# A helical minibinder against an Echinacea repeat protein

The target is a tetratricopeptide repeat protein from Echinacea, or possibly one domain of it.

Target sequence: MTDHTIVEADSSFSLGDFKMAEIKYSGFIDHSLHHLAGTESIDKELSLKLATALNNRGQIKYQRVDFAEAIEDYTLALQHRPDFAVAFYNRGQIHYRLGRFQEGISDFQHALAIKPDFPDCHLALQTAQEDMAEMREKTSGVSSNS

Starting minibinder, 73 residues: MTEEEIRRRIEEELEPLKAEYFRRMDAVAEKYLGGPPEPFGEEGVPEYLRAARKVRQDYERRAEAIRRRVRAQ

A model of the two together, with the target as the first chain:
């Protein structure tokens, strides 16, 4: 039942119909959260699908410049699937792009602890560490542009 | 104001800010990359990354200020 909605949301997402994808993900997420509040025994499989839907909605929100809302979706995805390396990576990327280097590094490290073979995340971690080091040099009075 | 009205007013006030964000991001990409960046990817040009970060930080700070101001009404 809820599987039909997430399949349709994923299809809309893959085709670039992000408005329709977001509507369908939101419906699935709301239904799944309500269901999980009332039951226990089936919730692992539903929790994994819920986490995936939240992660994908977070990506749509990021594209729409809803950064705080995207972080919320990724965070909730991690609450339902704590070993979701991609969600850590996605949240870390937002933190990095907002200049929150320590938060981004922490998320990238969590992602790599779960999935060590994650080349994009290794690069993102290295980049964030380098930018944080450059920021420290800049705050010691050395201008990178001068 | 009701919560629904607050949310609506925030969305309305954010729209021109989002439009400004996209214009500034296009300008940054043109200046440092000579064209649009890869979707969802990181570009390896440090000057682009730093300029894009400043645009994102400014948007987020101003967006939060709008949310606070509207909710205080």
């Amino acid at each position: 039942m809820t599987d039909h909605t997430i399949v349709e949301a994923d299809s809309s997402f893959s085709l670039g119909d992000f408005k329709m994808a977001e509507i369908k993900y939101s419906g699935f997420i709301d239904h799944s959260l309500h269901h999980l509040a009332g039951t226990e025994s089936i919730d692992k499989e539903l929790s994994l699908k819920l986490a995936t839907a939240l992660n994908n909605r977070g990506q749509i929100k990021y594209q729409r410049v809803d950064f705080a809302e995207a972080i919320e979706d990724y965070t909730l995805a991690l609450q339902h699937r704590p070993d979701f390396a991609v969600a850590f990576y996605n949240r870390g990327q937002i933190h990095y792009r907002l200049g929150r280097f320590q938060e981004g590094i922490s998320d990238f490290q969590h992602a790599l602890a779960i999935k060590p073979d994650f080349p994009d995340c290794h690069l993102a971690l290295q980049t964030a560490q380098e930018d944080m080091a450059e920021m420290r040099e800049k705050t010691s009075g050395v201008s990178s542009n001068s | 104001m009701t919560e629904e009205e607050i949310r609506r007013r925030i969305e309305e006030e954010l729209e021109p800010l989002k439009a400004e964000y996209f214009r500034r991001m296009d300008a940054v990409a043109e200046k440092y990359l000579g064209g649009p960046p890869e979707p969802f990817g990181e570009e390896g040009v440090p000057e682009y990354l730093r300029a894009a970060r400043k645009v994102r930080q400014d948007y987020e700070r101003r967006a939060e200020a709008i949310r606070r101001r509207v909710r205080a009404q």

The site is largely helical, with nonpolar target residues such as Val65, Phe67, Leu98 and Phe101 lying among charged ones such as Arg97 and Asp131. The binder has two helices joined by a loop. At the outset, its first helix meets the target around Val65, while its second reaches from target Phe67 to Asp131 and Glu134.

All structures and changes in binding described here are computed by a model, not measured.

## 1. E42D/Y59W/E60M

The variant E42D/Y59W/E60M is far inferior to the starting design by the score. On the binder's second helix, Tyr59 originally hydrogen-bonds to the backbone of target Val65, and Glu60 rests against target Phe67 and Leu98. Binder Glu42, in the loop, has no regular partner. Tryptophan adds bulk and lacks tyrosine's hydroxyl, which may matter, but the variant cannot be placed reliably on the target.

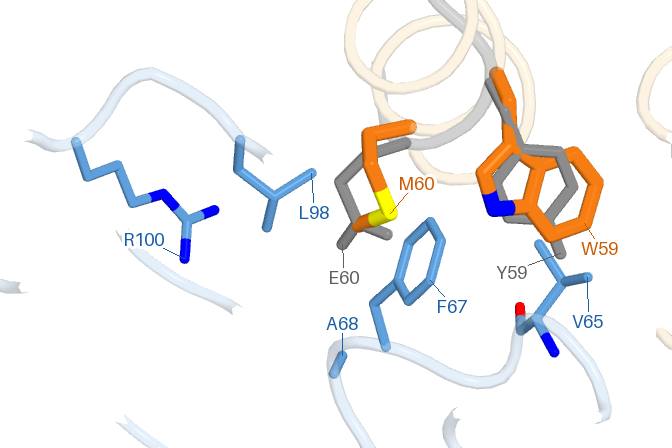
E60M and Y59W overlaid on the earlier pose, with old side chains gray, new ones orange, and target residues including Val65, Phe67 and Leu98 blue. These views use one predicted model apiece and draw its polar contacts as dashes; a bond that most other predictions lack is treated as absent in the text.

## 2. K18Y/R53N/R56Q

By the score, K18Y/R53N/R56Q is also far inferior to the start. It removes the charges behind two salt bridges, from binder Lys18 to target Asp66 and from binder Arg53 to target Asp131. That loss may outweigh any relief of repulsion between binder Arg56 and target Arg97, though no dependable complex emerges to show it.

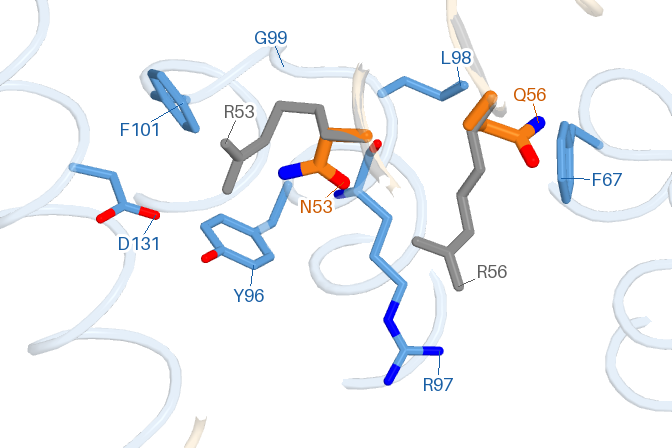
R53N and R56Q overlaid on the earlier pose, near target Phe67, Arg97 and Asp131.

## 3. G41H/P46V/R56Q

G41H/P46V/R56Q scores about level with the start and is not kept. Binder Gln56 hydrogen-bonds to target Tyr62 and Arg97, ending the close approach of two positive charges. At previously unengaged binder positions, Val46 meets target Leu123 and His41 grazes target Asp120. The binder also shifts, bringing its Phe40 against the target but breaking the salt bridge from its Arg50 to target Glu134. Gains and losses appear to cancel.

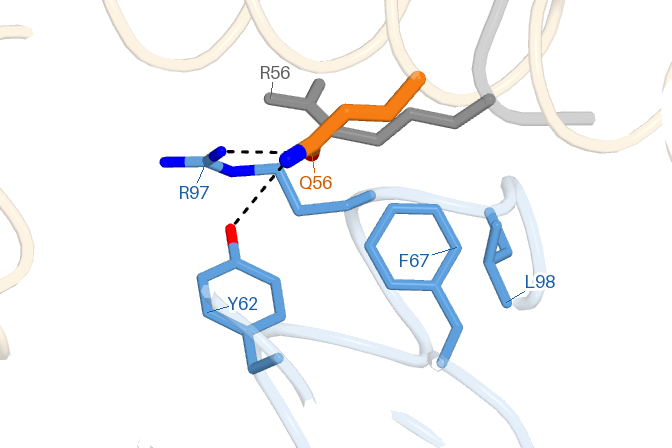
R56Q with target Tyr62, Phe67, Arg97 and Leu98.

## 4. E38R/G44A/R56I

E38R/G44A/R56I is superior by the score and becomes the best design so far. Binder Ile56 lies against target Tyr62, Phe67 and Arg97, where a hydrocarbon side chain plausibly suits the aromatic rings without repelling the arginine. In the binder's loop, Ala44 gains contact with target Asp120, while position 38 remains unengaged.

The binder shifts so that its Phe40 reaches target Tyr62, Asn90 and Gln93, and the salt bridges to target Asp66 and Glu134 break. The credit cannot be divided among the three substitutions, and all are carried forward.

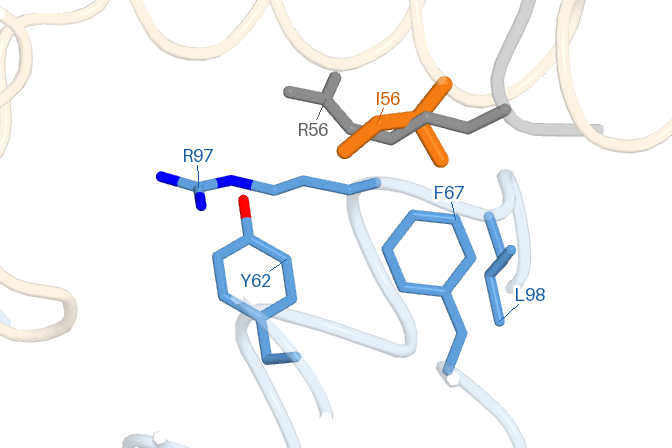
R56I with target Tyr62, Phe67, Arg97 and Leu98.

## 5. A44G/P46V/I56R

Against the new best design, A44G/P46V/I56R is far inferior by the score. It removes the binder methyl group beside target Asp120, replaces a proline that skims target Thr127, and returns a positive charge to the neighborhood of target Arg97. Renewed repulsion is a reasonable suspect, but the bound arrangement is too uncertain to confirm it.

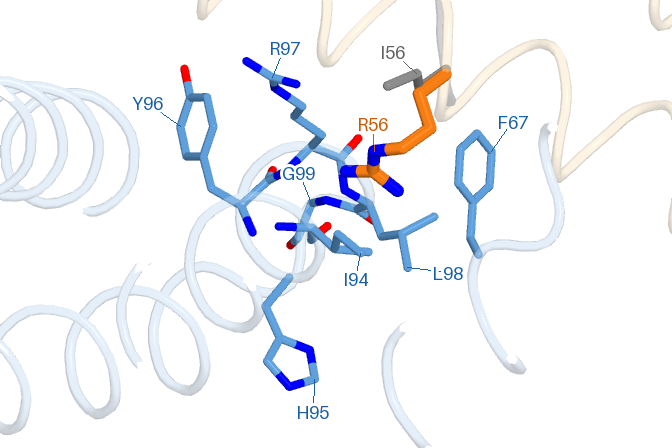
I56R overlaid on the earlier pose, near target Phe67, Arg97 and Leu98.

## 6. G41E/L49F/R53H

The score rates G41E/L49F/R53H far inferior. In the best design so far, binder Arg53 hydrogen-bonds to target Tyr96, lies along target Arg97 and Phe101, and pairs with target Asp131. Histidine, shorter and mostly neutral, is unlikely to do all this. Binder Phe49 may also crowd target Ala124, and binder Glu41 may repel target Asp120. Without a trustworthy model of the complex, these remain inferences.

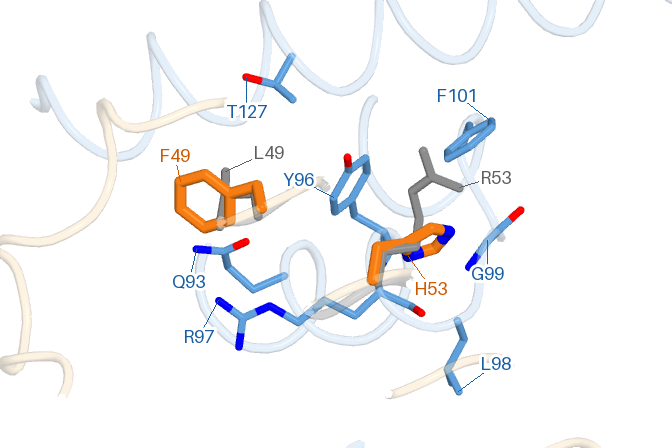
R53H and L49F overlaid on the earlier pose, near target Tyr96, Phe101 and Thr127.

## 7. F22R/M25I/E43Q

With F22R/M25I/E43Q the score is essentially unchanged, and the variant is set aside. On the binder's first helix, position 22 trades nonpolar contact with target Val65 for a hydrogen bond to the backbone of target Gln63, while position 25 stays unengaged. Binder Gln43 removes a negative charge beside target Asp120 but hardly reaches that residue. These positions seem tolerant, unless opposing effects balance.

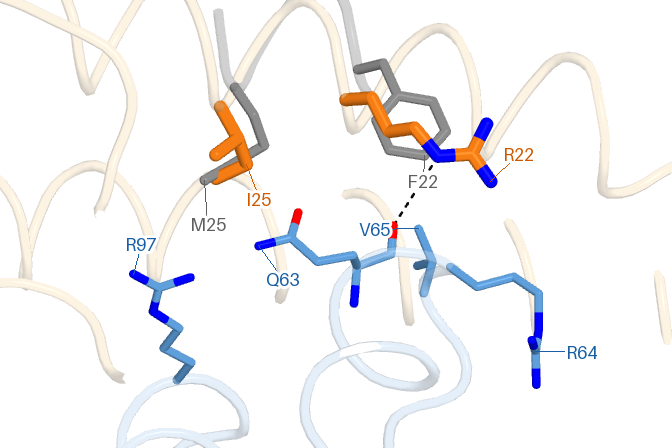
F22R and M25I with target Gln63, Arg64 and Val65.

## 8. F40I/R50L

F40I/R50L proves far inferior by the score. Binder Ile40 keeps the former ring's contacts with target Tyr62 and Gln93 but loses those with Asn90, Ile94 and Arg97. Binder Arg50 forms salt bridges with target Glu130 and Asp131, whereas leucine finds no lasting partner on this acidic patch. Either loss could account for the decline.

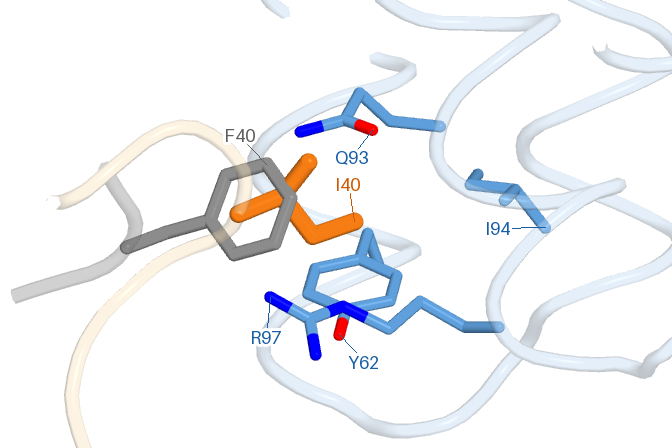
F40I with the old binder overlaid on the new pose, near target Tyr62, Gln93, Ile94 and Arg97.

## 9. E43Y/L49W/I56L

By the score, E43Y/L49W/I56L is inferior by a wide margin. Large rings replace binder Glu43, beside target Asp120, and binder Leu49, against target Ala124, and there may be too little room for them. Leucine at binder position 56 remains nonpolar but branches differently from isoleucine. No clear binding arrangement is predicted, so the cause stays open.

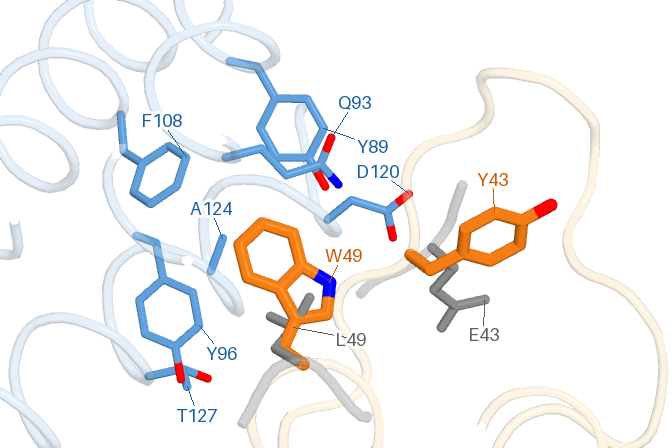
L49W and E43Y with target Tyr89, Tyr96, Asp120 and Ala124.

## 10. P46Q/Q57L

The pair P46Q/Q57L scores as far inferior to the best design so far. On the binder's second helix, Pro46 only brushes target Thr127 and Gln57 leans on target Leu98. These modest contacts do not explain so large a drop, and the variant's placement is uncertain. Proline's rigidity may help shape the junction of loop and helix.

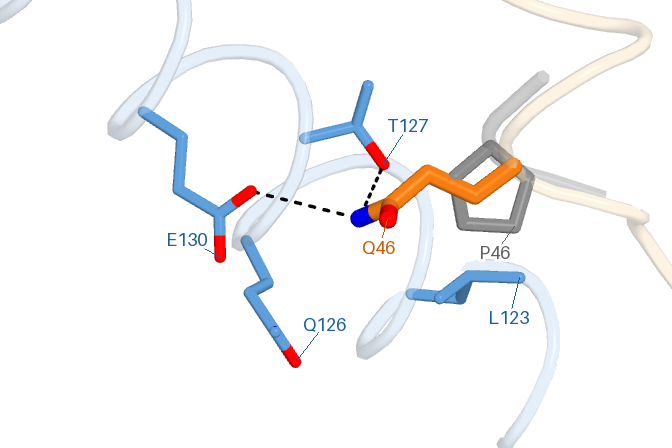
P46Q with target Leu123, Gln126, Thr127 and Glu130.

## 11. A44G/P46K/A72S

A44G/P46K/A72S is inferior by the score. Binder Lys46 gains a salt bridge to target Glu130 and touches target Leu123 and Gln126. However, binder Gly44 loses alanine's contact with target Asp120, and binder Phe40 leaves target Asn90, Gln93 and Arg97. Binder position 72 stays out of the interface. The new ion pair apparently fails to repay a less well seated loop.

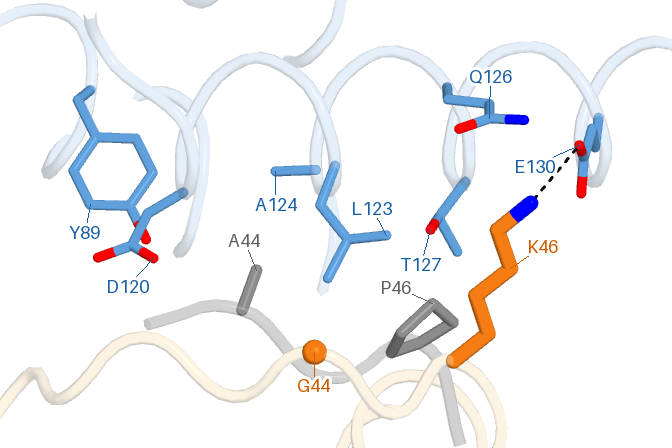
P46K and A44G with target Asp120, Leu123, Gln126 and Glu130.

## 12. P46L/L49I/R53W

For P46L/L49I/R53W, the score is far inferior. Tryptophan cannot reproduce the salt bridge from binder Arg53 to target Asp131. The binder also loses its proline near target Thr127 and changes shape against target Ala124. Any of these could contribute, and the model offers no reliable complex to distinguish them.

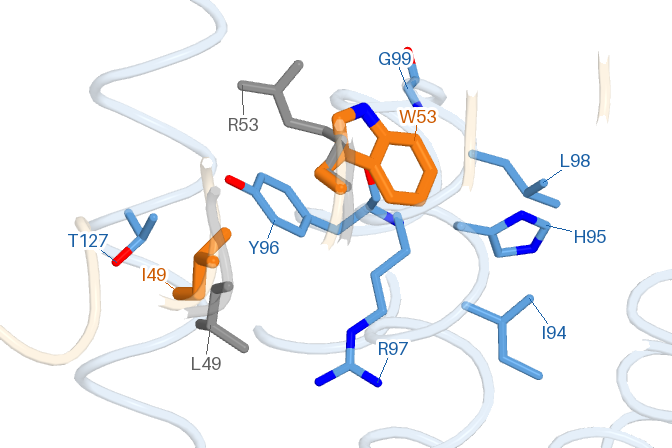
R53W and L49I overlaid on the earlier pose, near target Tyr96, Arg97 and Thr127.

## 13. R53K/Y59F

R53K/Y59F comes out inferior by the score. Binder Lys53 preserves arginine's packing and its salt bridge to target Asp131, but not the hydrogen bond to target Tyr96. Binder Phe59 covers target Val65 and Phe67 just as tyrosine does. This suggests that arginine's guanidinium group offers more than charge, although binder Phe40 and Gln57 also lose contacts and neither substitution is tested alone.

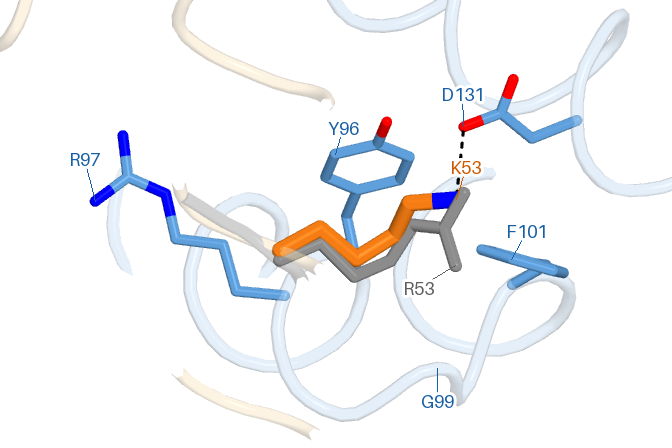
R53K with target Tyr96, Arg97, Phe101 and Asp131.

## 14. E43Q/A44V

The score marks E43Q/A44V as inferior. Binder Val44 touches target Leu123 as well as Asp120, while binder Gln43 gives up glutamate's contact with that aspartate. Binder Phe40 moves from target Tyr62, Asn90 and Gln93 toward target Phe13 and Gln59. Since E43Q also occurs in the neutral seventh variant, valine's branched bulk is the likelier cause, though unproven.

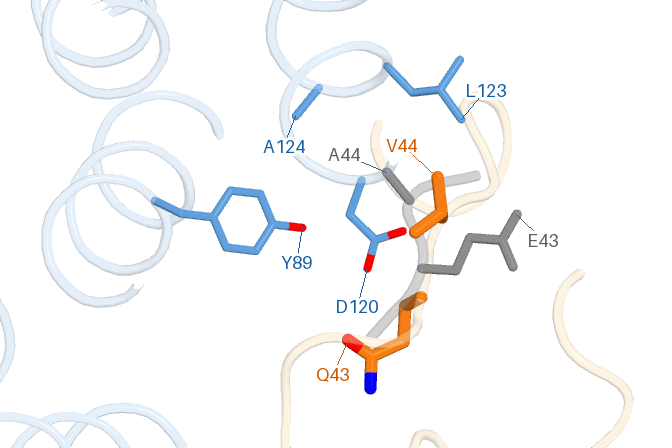
A44V and E43Q with target Tyr89, Asp120, Leu123 and Ala124.

## 15. R38N/G41L

R38N/G41L is superior by the score, and both substitutions pass into the best design so far. Where binder Gly41 only grazes target Tyr89 and Asp120, Leu41 settles against target Val86, Tyr89 and Phe118. Covering this hydrophobic patch is a plausible source of the gain, since binder position 38 has no stable contact before or after, although an indirect effect of Asn38 is possible.

The binder's loop also rearranges. The backbone of its Pro39 hydrogen-bonds to target Gln59, its Glu42 hydrogen-bonds to target Tyr62, and its Phe40 exchanges target Tyr62 and Asn90 for Phe13.

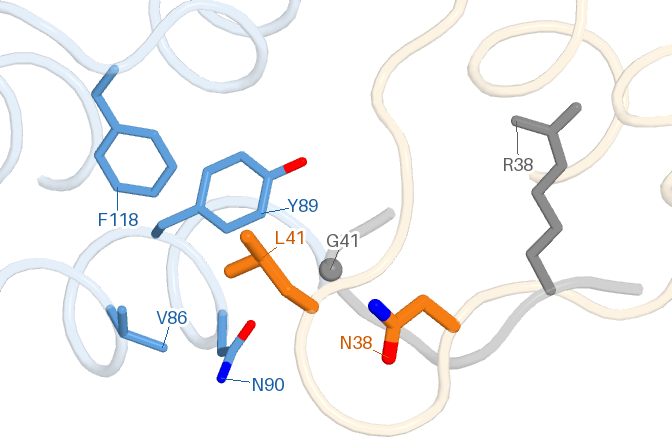
G41L and R38N with target Val86, Tyr89, Asn90 and Phe118.

## 16. E30Q/I56R

Compared with that design, E30Q/I56R is far inferior by the score. Binder Arg56 loses isoleucine's contact with target Phe67 and puts a like charge beside target Arg97. The binder shifts, drawing its Leu41 off target Val86 and Tyr89. Binder position 30 is unengaged in both designs, so the arginine is probably responsible, in keeping with the fifth variant.

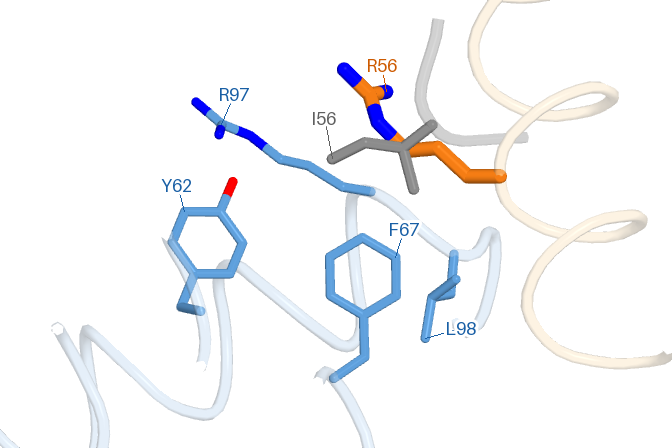
I56R with target Tyr62, Phe67, Arg97 and Leu98.

## 17. Y21M/E42V/I56E

Y21M/E42V/I56E yields a far inferior score. Binder Val42 keeps the backbone hydrogen bonds to target Tyr89 and Gln93, but forfeits glutamate's hydrogen bond to target Tyr62 and salt bridge to target Arg97. Binder Glu56 now pairs with that arginine, perhaps at the cost of partly burying a charge beside target Phe67. Binder Met21 retains tyrosine's contact with target Val65, which binder Tyr59 loses. The replacement salt bridge appears insufficient to offset these changes.

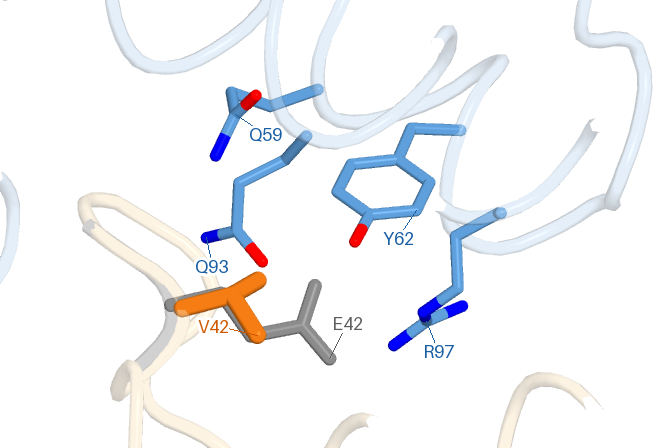
E42V with target Gln59, Tyr62, Gln93 and Arg97.

## What the target wants from a binder

The best design overall is the fifteenth variant, far superior to the start by the score. It differs from the start by E38N/G41L/G44A/R56I, and its interface is predicted with confidence.

Final sequence: MTEEEIRRRIEEELEPLKAEYFRRMDAVAEKYLGGPPNPFLEEAVPEYLRAARKVIQDYERRAEAIRRRVRAQ

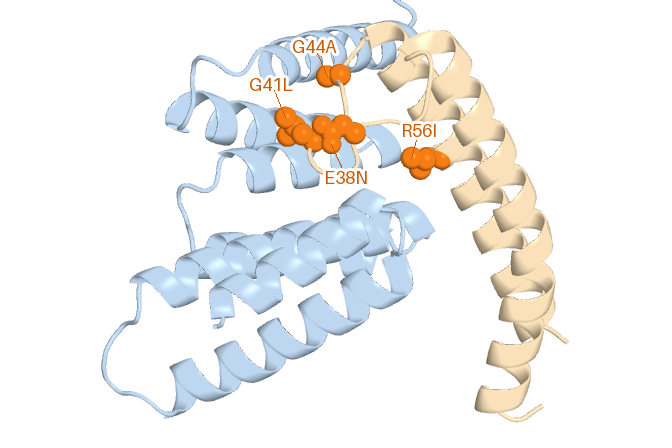
The whole final complex, with the target pale blue, the binder pale orange, and side chains that differ from the start as orange spheres.

On the binder's second helix, the predictions favor a compact nonpolar residue, Ile56, against target Phe67 and Arg97. They favor arginines at binder positions 50 and 53, facing the acidic patch of target Glu130 and Asp131, with Arg53 also hydrogen-bonding to target Tyr96. Binder Leu49 supplies medium-sized packing at target Ala124, and the binder's aromatic Tyr21, Phe22 and Tyr59 gather around target Val65.

In the binder's loop, the favored set is aromatic Phe40 against target Phe13, hydrophobic Leu41 on target Val86, Tyr89 and Phe118, acidic Glu42 by target Tyr62 and Arg97, and small Ala44 beside target Asp120.

The predictions disfavor a charge at binder position 56, large rings at 49, and replacement of binder Glu42, Arg50 or Arg53. No variant that replaces binder Pro46 scores better. Because the substitutions come in groups, each preference is an inference, but a new salt bridge repeatedly fails to improve predicted binding when established contacts are lost alongside it.